# Reading a minibinder interface on a DUF2284 protein

A phenylalanine on one helix marks this binding site, offering an aromatic surface among leucines and charged loops. The target is a DUF2284 domain-containing protein from Bacillota, possibly a single domain of it, and the binder has 93 residues. All structures and outcomes here are computed, and none has been tested experimentally.

Target: MNGKELIKLALDLGFADAAVIHTEDLVFVPNFRALCEENLCGKYGVNYACPPDCGTVAQMREKVLHWRQALVLQTMWDIDDPLDQAQIKPVKSQHNQLTRQLIDKAGEPGLMIGASGCSLCNPCAVTEEQPCRFPKLQYSCMSAYCIFVKDMAERCHMDYDCAPGITAFFSMYCFDERTL

Starting binder: SDERIDEQAKEILQAIFSGNDPNSPLLSEYFTPDQLERMLRIFLRAFADDEGDEELEELLEELEEAEDPEEREELLEKIAEEFFSFWVHFFLR

A model of the two together, with the target as the first chain:
């Protein structure tokens, strides 16, 4: 599928917005890795898709740049407290499920970057010192890639700071466009 | 510099606890002052070597030049909003 077909598919699946940019236009901020190392979200060292097991900043950047295009995907939700995990967790799960559905329908190789880190297993197999149970379905979040989401949203002409009571979630599908 | 970042973090922290910004009280509800200060230092330091956020850099430059207390308060509120939005999109999701 080409970029236009993927955007149409995303809108048909229920994403609020979708856009295609070049992966080379993404801004990576290596110093964001220090935020993961503070472990404020609790996932550091306990998830294959998070640091350190996900890879170095350079390795994560190269995973994205392996692909030439990025499909940026947005949903918007009525959330009165965006720090409330009870409101946020089910929404993140729904966004990531919708992203997976798009990638499956696209039927082409690519990279999923989720609105959150991988949540396929609880706990992650890394905590039991076992291999990832679903290595082909594993996905990392934007933060693990050190992607500057604000700059990405602006390049896509998407709202980053929404109206009061509205929260936006973002994910990405990196791919190589088939122009014919 | 570390000293400049430390001063900026403390000033922004005071603005969050002053409660003039609608979103700043949410941060204080979920995080201790020590956690917020650490988060602010990391946030400010993240852009020190990588000039990715021109809007934040402009706000910080304006803050250094502003002498009017009302102007300073407005700038601190905008920076606190930037920090809140960054945190929402970066770590809590």
């Amino acid at each position: 599928m080409n970029g236009k077909e993927l955007i149409k598919l995303a809108l048909d699946l229920g994403f609020a917005d979708a856009a295609v940019i070049h992966t080379e236009d993404l801004v990576f901020v290596p110093n964001f890795r220090a935020l993961c190392e503070e472990n404020l979200c609790g996932k550091y060292g306990v998830n294959y898709a998070c640091p350190p097991d996900c890879g170095t900043v350079a390795q994560m950047r190269e995973k994205v740049l392996h692909w030439r295009q990025a499909l940026v995907l947005q949903t918007m939700w009525d959330i009165d407290d965006p720090l409330d995990q009870a409101q946020i967790k089910p929404v993140k799960s729904q966004h990531n499920q919708l992203t997976r559905q798009l990638i499956d329908k696209a039927g082409e190789p690519g990279l999923m970057i989720g609105a959150s880190g991988c949540s396929l297993c609880n706990p992650c197999a890394v905590t039991e010192e076992q291999p990832c149970r679903f290595p082909k379905l594993q996905y990392s979040c934007m933060s693990a890639y050190c992607i500057f989401v604000k700059d990405m949203a602006e390049r896509c002409h998407m709202d980053y700071d929404c109206a009061p009571g509205i929260t936006a979630f973002f994910s990405m599908y990196c791919f190589d466009e088939r122009t014919l | 510099s570390d000293e400049r970042i430390d001063e900026q973090a403390k000033e922004i922290l005071q603005a969050i606890f002053s409660g003039n910004d609608p979103n700043s009280p949410l941060l204080s509800e979920y995080f201790t002052p020590d956690q917020l200060e650490r988060m602010l230092r990391i946030f400010l330091r993240a852009f020190a070597d990588d000039e990715g956020d021109e809007e934040l850099e402009e706000l910080l430059e304006e803050l250094e030049e502003a002498e009017d207390p009302e102007e300073r308060e407005e700038l601190l509120e905008k920076i606190a909003e930037e920090f809140f939005s960054f945190w929402v999109h970066f770590f809590l999701r």

Each trial mutates the template, the best binder so far, and is compared with it.

## Helices 2, 3 and 5

Q: In which direction do p.Leu26Phe, p.Arg38His and p.Asp49Leu move predicted binding?

A: Downward. The variant cannot be placed reliably. Leu26 (helix 2) and Asp49 (a loop) only graze the target, while Arg38 (helix 3) pairs with target Glu38. Mostly neutral histidine would replace that salt bridge poorly, though no mutation is isolated.

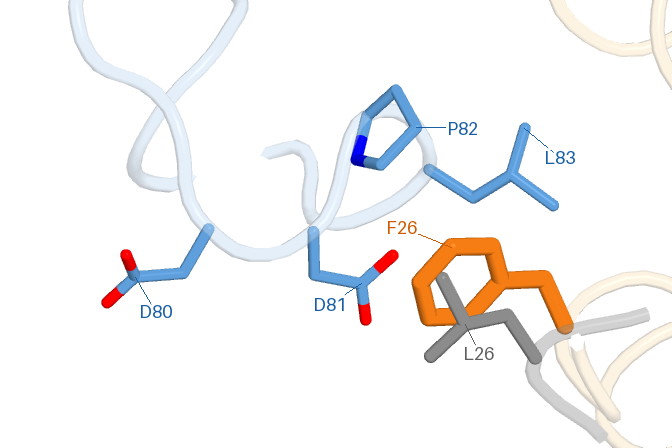
Position 26 in p.Leu26Phe near target Asp81, Pro82 and Leu83, with the old side chain gray, the new orange and target residues blue. The close-ups each come from a single predicted structure, whose polar contacts are dashed; only those that persist from model to model count as bonds in the text.

Q: If I introduce p.Arg38His, p.Phe47Tyr and p.Phe90Ile, does predicted binding go down?

A: Yes, sharply, again without a trustworthy pose. Besides Arg38, these replace two rings that rest on target Phe32, one from helix 3 and one from helix 5. Any of them could be responsible.

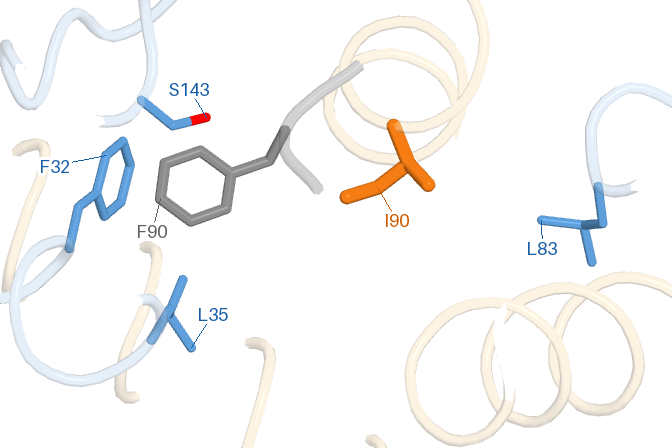
The p.Phe90Ile site, laid onto the earlier pose, with target Phe32, Leu35 and Ser143.

Q: Are p.Ser85Asn and p.Arg93Pro positive, negative or null for predicted affinity?

A: Positive, most likely, and both enter the template. On helix 5, Asn85 keeps serine's hydrogen bonds to target Tyr160 and Asp161, and its longer side chain also bonds to the Cys162 backbone. Terminal Pro93 gives up arginine's packing on target Lys92 and Phe169, but removes a positive charge near that lysine. Either change may help.

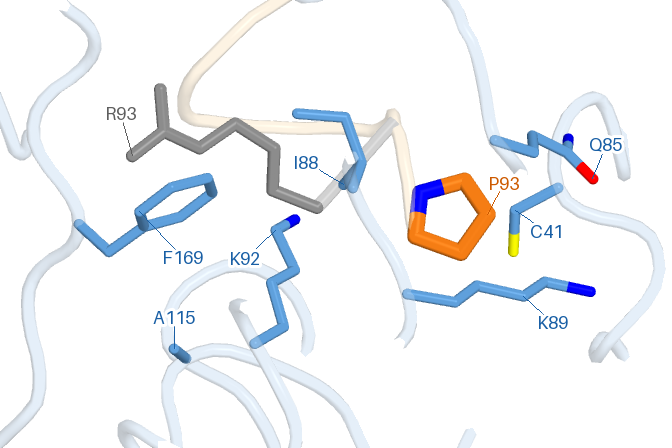
The p.Arg93Pro site with target Gln85, Lys92 and Phe169.

Q: Which way does modelled binding shift with p.Arg45Met, p.Phe47Gln and p.Phe84Trp?

A: Steeply downward. Position 45 (helix 3) still only brushes target Asn31, and position 84 (helix 5) still covers target Pro82 and Leu83. Polar Gln47, however, loses the ring's contacts with target Phe32 and Phe148, making it the likeliest cause.

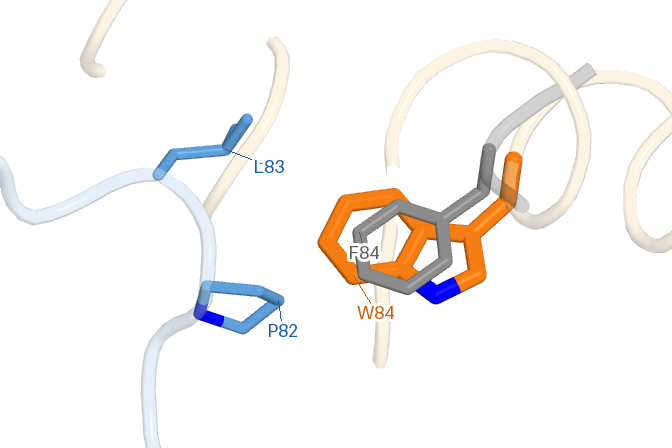
The p.Phe84Trp site with target Pro82 and Leu83.

Q: Is binding expected to fall with p.Ile42Ala, p.Glu82Lys and p.Pro93Trp?

A: Yes, greatly. Ala42 (helix 3) hardly reaches target Leu35 and Glu38, where isoleucine packs. At position 82 (helix 5), a salt bridge to target Lys150 becomes a pairing of like charges, and binder Glu55 loses its bridge too. Trp93 finds target Val149 and Tyr160, evidently without compensating.

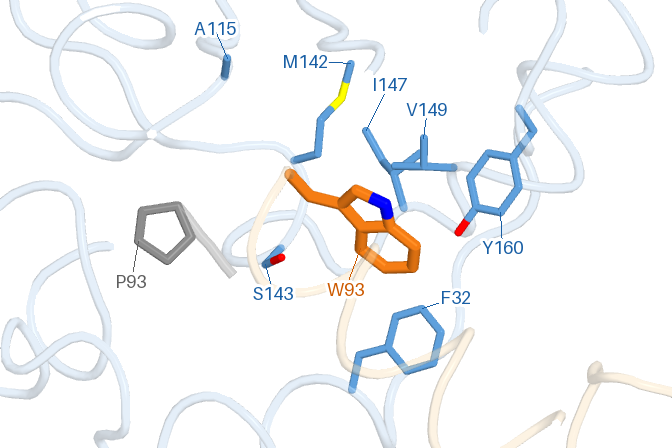
The p.Pro93Trp site, old binder laid onto the new pose, with target Val149 and Tyr160.

## Nonpolar contacts and the tail

Q: How do p.Arg45Lys, p.Phe90Ala and p.Phe91Val rate for predicted affinity?

A: Negative, most likely. Lys45 gains a backbone hydrogen bond to target Asn31, but helix 5 sheds nonpolar surface. Ala90 no longer packs on target Phe32 and Leu35, and Val91 keeps target Leu35 while losing Cys36.

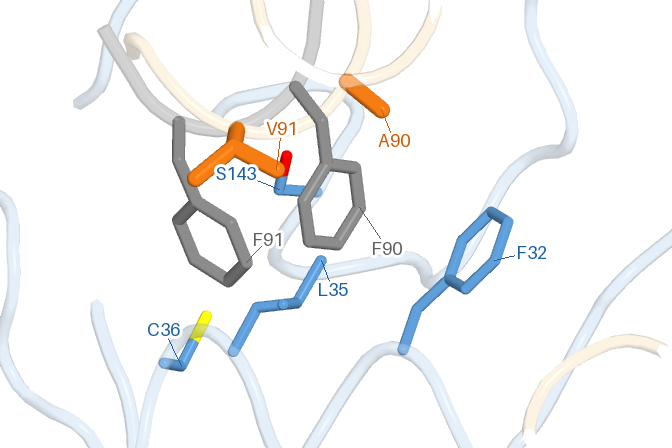
The p.Phe90Ala and p.Phe91Val sites with target Phe32, Leu35 and Cys36.

Q: Where do p.Leu26Val, p.Tyr30Met and p.Phe90Val take computed binding?

A: Far downward. On helix 2, Val26 settles against target Leu83, while Met30 loses tyrosine's hydrogen bond and packing with target Asp81. Val90 touches target Ser143 and Val149 but leaves Phe32 and Leu35. Both lost rings are plausible causes.

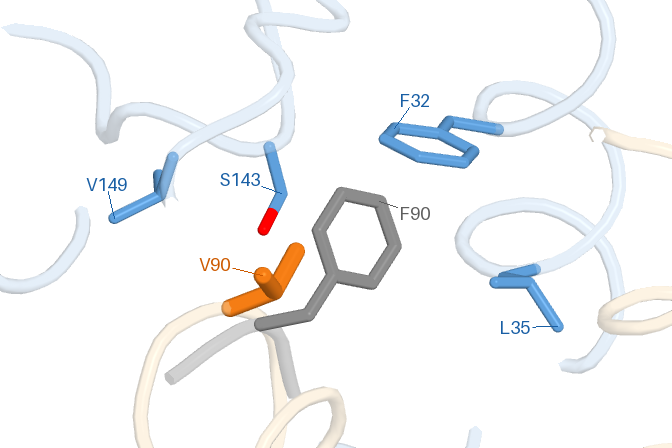
The p.Phe90Val site with target Phe32, Leu35, Ser143 and Val149.

Q: If I introduce p.Ile42Asn alone, does predicted binding drop?

A: Yes, heavily, and no dependable pose remains. Ile42 lies against target Ala34, Leu35 and Glu38. An amide probably suits this largely nonpolar contact poorly, and the earlier alanine variant also fits a need for hydrophobic bulk.

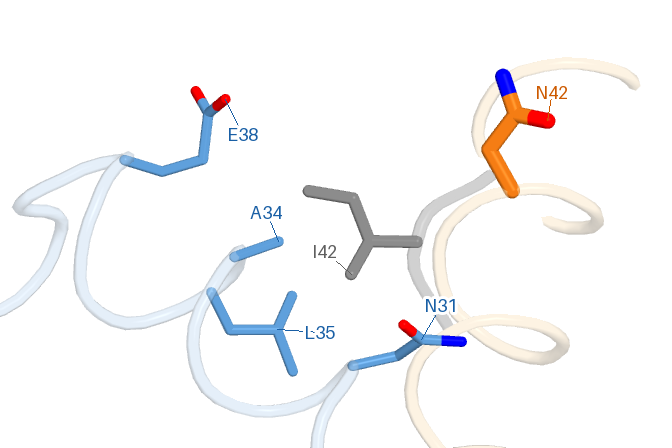
The p.Ile42Asn site, laid onto the earlier pose, with target Ala34, Leu35 and Glu38.

Q: Are p.Pro25Met and p.Pro93Asp positive, negative or null for modelled affinity?

A: Null, most likely, so the template stands. Position 25 (helix 2) makes no lasting contact with either side chain. Asp93 trades proline's light touches for packing on target Cys141 and a hydrogen bond to Ser143, perhaps offset by the cost of stripping water from a carboxylate.

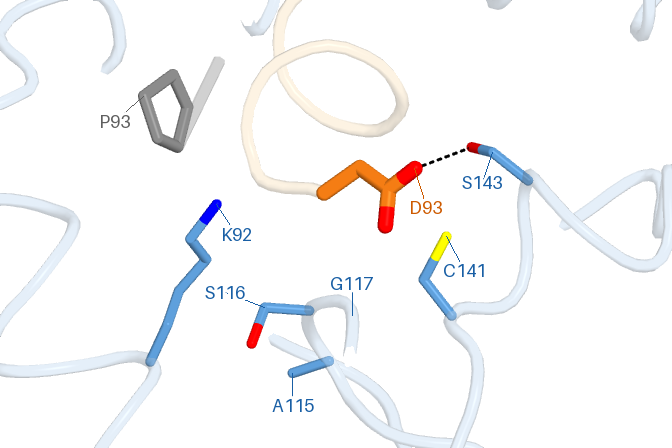
The p.Pro93Asp site, old binder laid onto the new pose, with target Cys141 and Ser143.

Q: In which direction do p.Pro25Arg and p.Val88Gln move predicted binding?

A: Neither, to any clear degree. Position 25 stays off the target. Gln88 (helix 5) keeps valine's contact with target Pro82 but loses Cys162, suggesting some tolerance for polarity here.

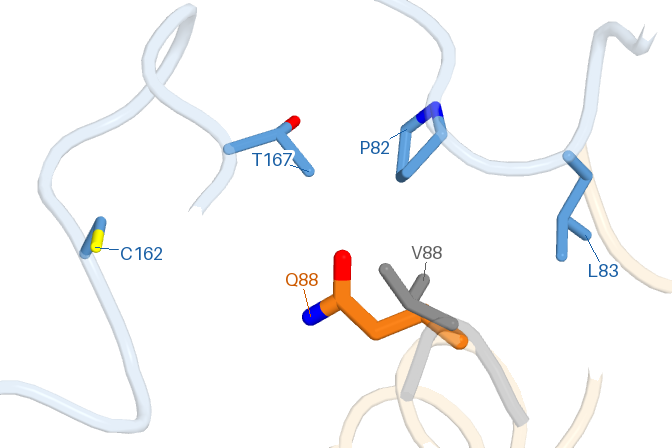
The p.Val88Gln site with target Pro82 and Cys162.

## Around target Ser143

Q: Does p.Phe90His lower predicted binding?

A: No, it raises it, and joins the template. Histidine keeps the packing on target Phe32 and the backbone bond to Ser143, exchanging Leu35 for Phe148 and Val149. It adds hydrogen bonds to target Ser143 and the Val149 backbone. The pocket seems to favor a flat ring with polar atoms, which isoleucine, alanine and valine cannot supply.

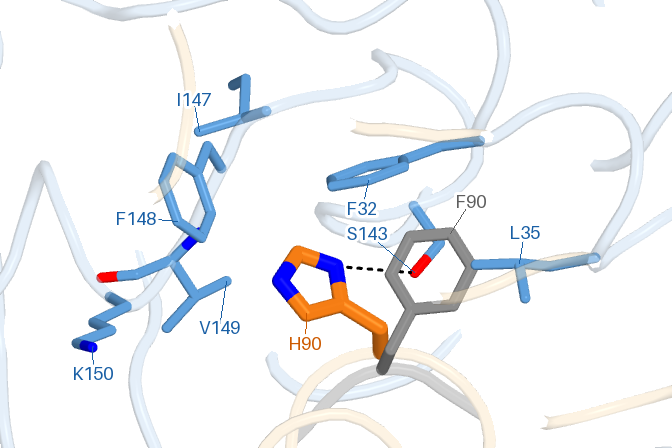
The p.Phe90His site with target Phe32, Ser143, Phe148 and Val149.

Q: How do p.Tyr30Phe, p.Gly52Val and p.Leu92Ser rate for expected affinity?

A: Positive, most likely, and all are carried forward. Phe30 still packs on target Asp81 and Asp84, so tyrosine's hydrogen bond appears dispensable. Loop residue Val52 gives target Phe148 a nonpolar partner where glycine offers little. In the tail, Ser92 leaves leucine's partners, target Leu83 and Lys92, for Cys141. The credit cannot be divided.

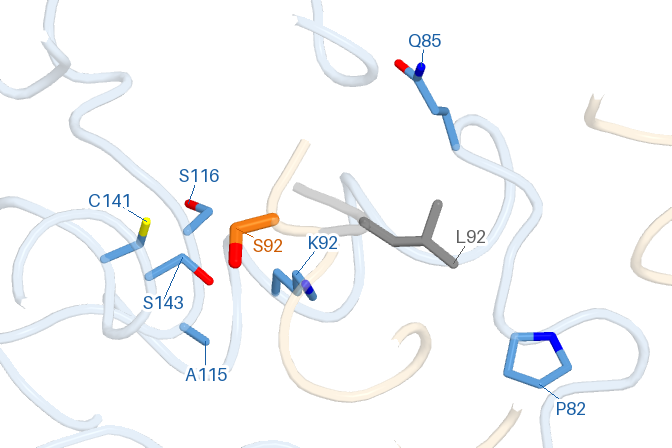
The p.Leu92Ser site with target Lys92, Cys141 and Ser143.

## The C-terminal turns of helix 5

Q: Which way does computed binding shift with p.Ala46Ile, p.Val88Leu and p.His89Asn?

A: Downward. Ile46 (helix 3) adds target Asn31 to its Phe32 contact, but Leu88 swaps target Pro82, Leu83 and Cys162 for Thr167. Asn89 retains target Val149 and Tyr160, yet loses histidine's packing on Ala168 and Phe170 and its bond to the Tyr160 backbone.

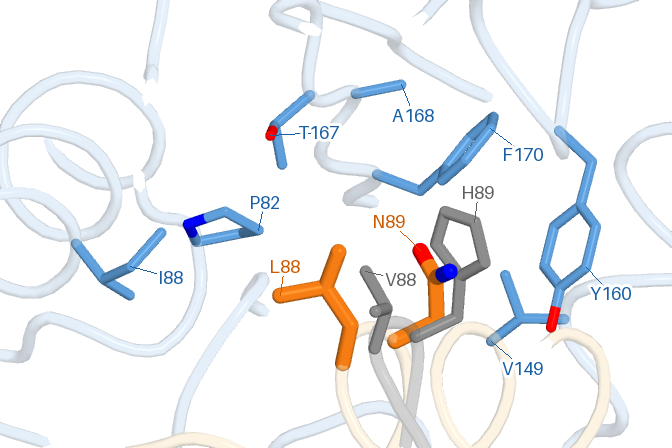
The p.His89Asn and p.Val88Leu sites with target Pro82, Tyr160, Thr167 and Phe170.

Q: If I introduce p.Trp87Tyr and p.His89Asn, does predicted binding go down?

A: Yes, it drops. Tyr87 keeps tryptophan's contact with target Leu40 and exchanges Leu35 for Leu83. Asn89 shows the same losses as before, which suggests, without proving, that it is too short for this spot.

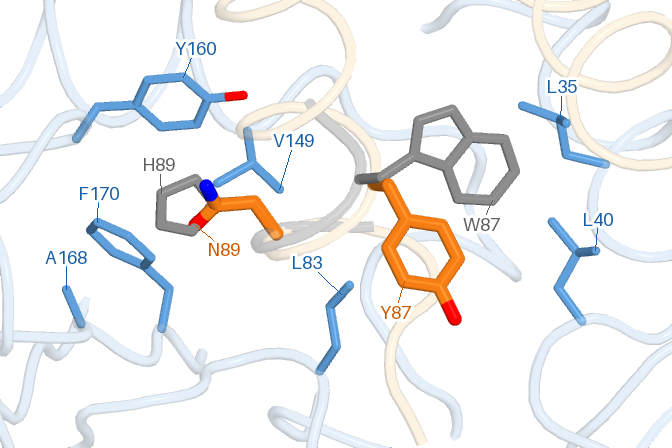
The p.His89Asn and p.Trp87Tyr sites with target Leu40, Leu83, Tyr160 and Phe170.

Q: Are p.Phe31Glu, p.Ser92Gly and p.Pro93Ala positive, negative or null for predicted affinity?

A: Strongly negative, most likely. Loop residue Glu31 abandons phenylalanine's contact with target Leu83, and binder Phe30 leaves target Asp81 and Asp84. An acid may be unwelcome near that acidic loop. Gly92 loses target Cys141, and although Ala93 hydrogen-bonds to target Gln85 through backbone, the tail is probably floppier.

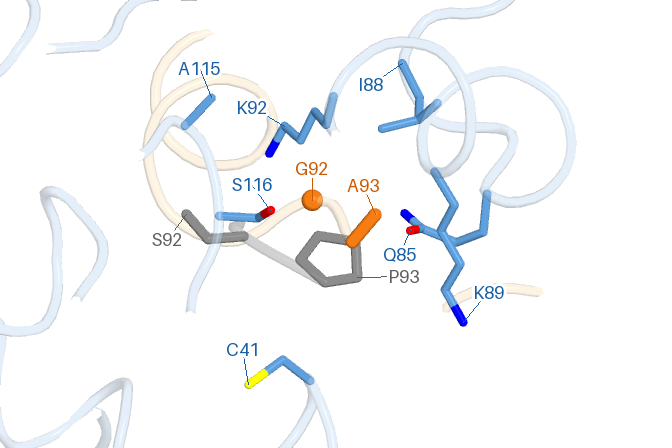
The p.Pro93Ala and p.Ser92Gly sites with target Gln85, Ile88 and Lys92.

Q: Where does p.Val88Leu alone take modelled binding?

A: Downward. Leucine keeps target Pro82 and Cys162 and exchanges Leu83 for Thr167, while binder Phe84 slips off target Pro82. Since glutamine appears tolerated, length alone is no explanation; leucine's branched tip may fit awkwardly.

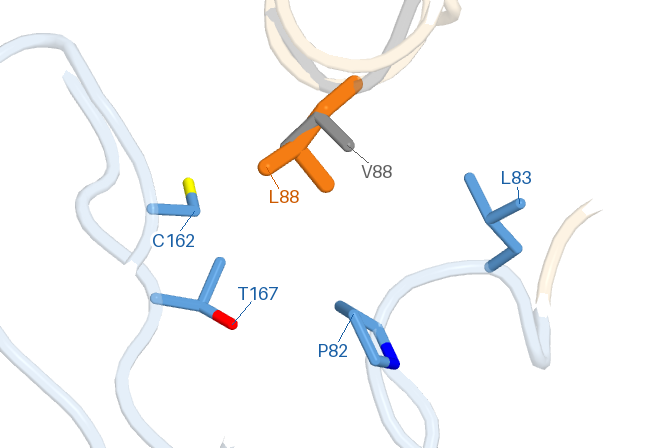
The p.Val88Leu site with target Pro82, Leu83, Cys162 and Thr167.

Q: Is binding expected to fall when p.Val88Leu is paired with p.His89Asn?

A: Yes. Leu88 holds only target Pro82, and Asn89 again misses target Ala168 and Phe170. Because leucine lowers predicted binding by itself, asparagine's share remains uncertain.

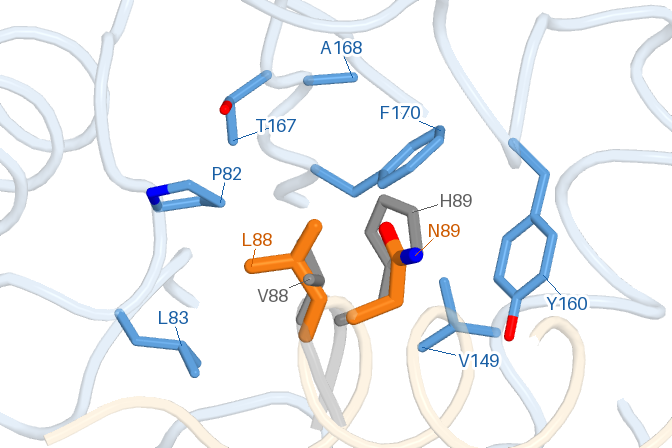
The p.His89Asn and p.Val88Leu sites with target Pro82, Tyr160, Ala168 and Phe170.

Q: How do p.Asp50Asn, p.Trp87Tyr and p.Phe91Ile rate for predicted affinity?

A: Positive, most likely, and all enter the template. Loop residue Asn50 drops a charge and now grazes target Val29 and Asn31. Tyr87 moves from target Leu35 and Leu40 to Leu83. Ile91 covers the vacated leucines, giving up phenylalanine's wider contacts, including target Cys41, Gln85 and Ile88. Binder Asn23 and Arg38 gain hydrogen bonds to the target backbone. Complementary repacking is plausible, but no single mutation can be credited.

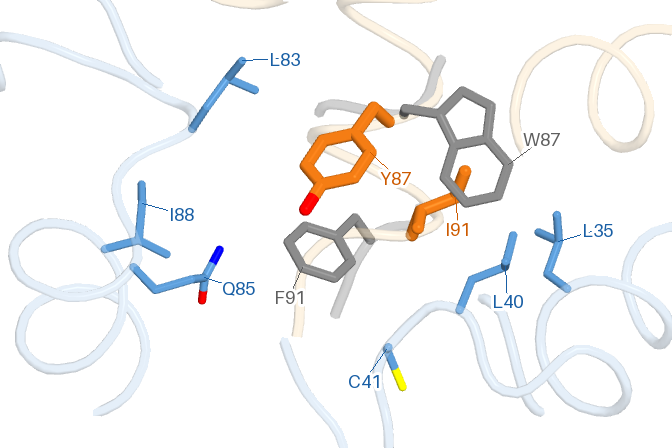
The p.Phe91Ile and p.Trp87Tyr sites with target Leu35, Leu40 and Leu83.

## The whole interface

This template is the best design overall, with a confidently modelled interface and far better predicted binding than the start.

Final binder: SDERIDEQAKEILQAIFSGNDPNSPLLSEFFTPDQLERMLRIFLRAFADNEVDEELEELLEELEEAEDPEEREELLEKIAEEFFNFYVHHISP

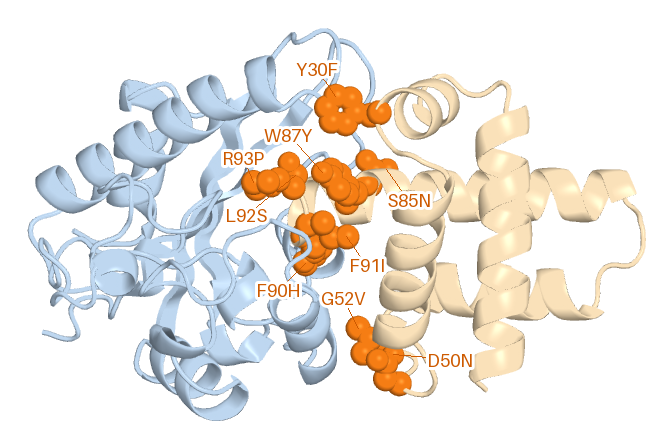
The final complex, target pale blue and binder pale orange, with side chains that differ from the start as orange spheres.

The predictions favor nonpolar cover for target Phe32, Leu35, Leu40, Leu83 and Phe148, supplied by binder Phe30, Ile42, Phe47, Val52, Phe84, Phe86, Tyr87 and Ile91. They also favor side chains that combine packing with hydrogen bonds: His90 at target Ser143 and Val149, and Asn85 and His89 along target Tyr160 to Cys162. Opposite charges complete the fit, with binder Arg38 facing target Glu38, and binder Asp53, Glu55 and Glu82 around target Lys150. The evidence is most direct for Ile42, Val88 and His90, whose positions are tested singly.

The predictions disfavor asparagine at binder position 42 and leucine at 88. Less certainly, they argue against alanine at 42, aliphatic residues at 90, asparagine at 89, histidine at 38, lysine at 82, and trading the phenylalanines at 31 or 47 for polar side chains.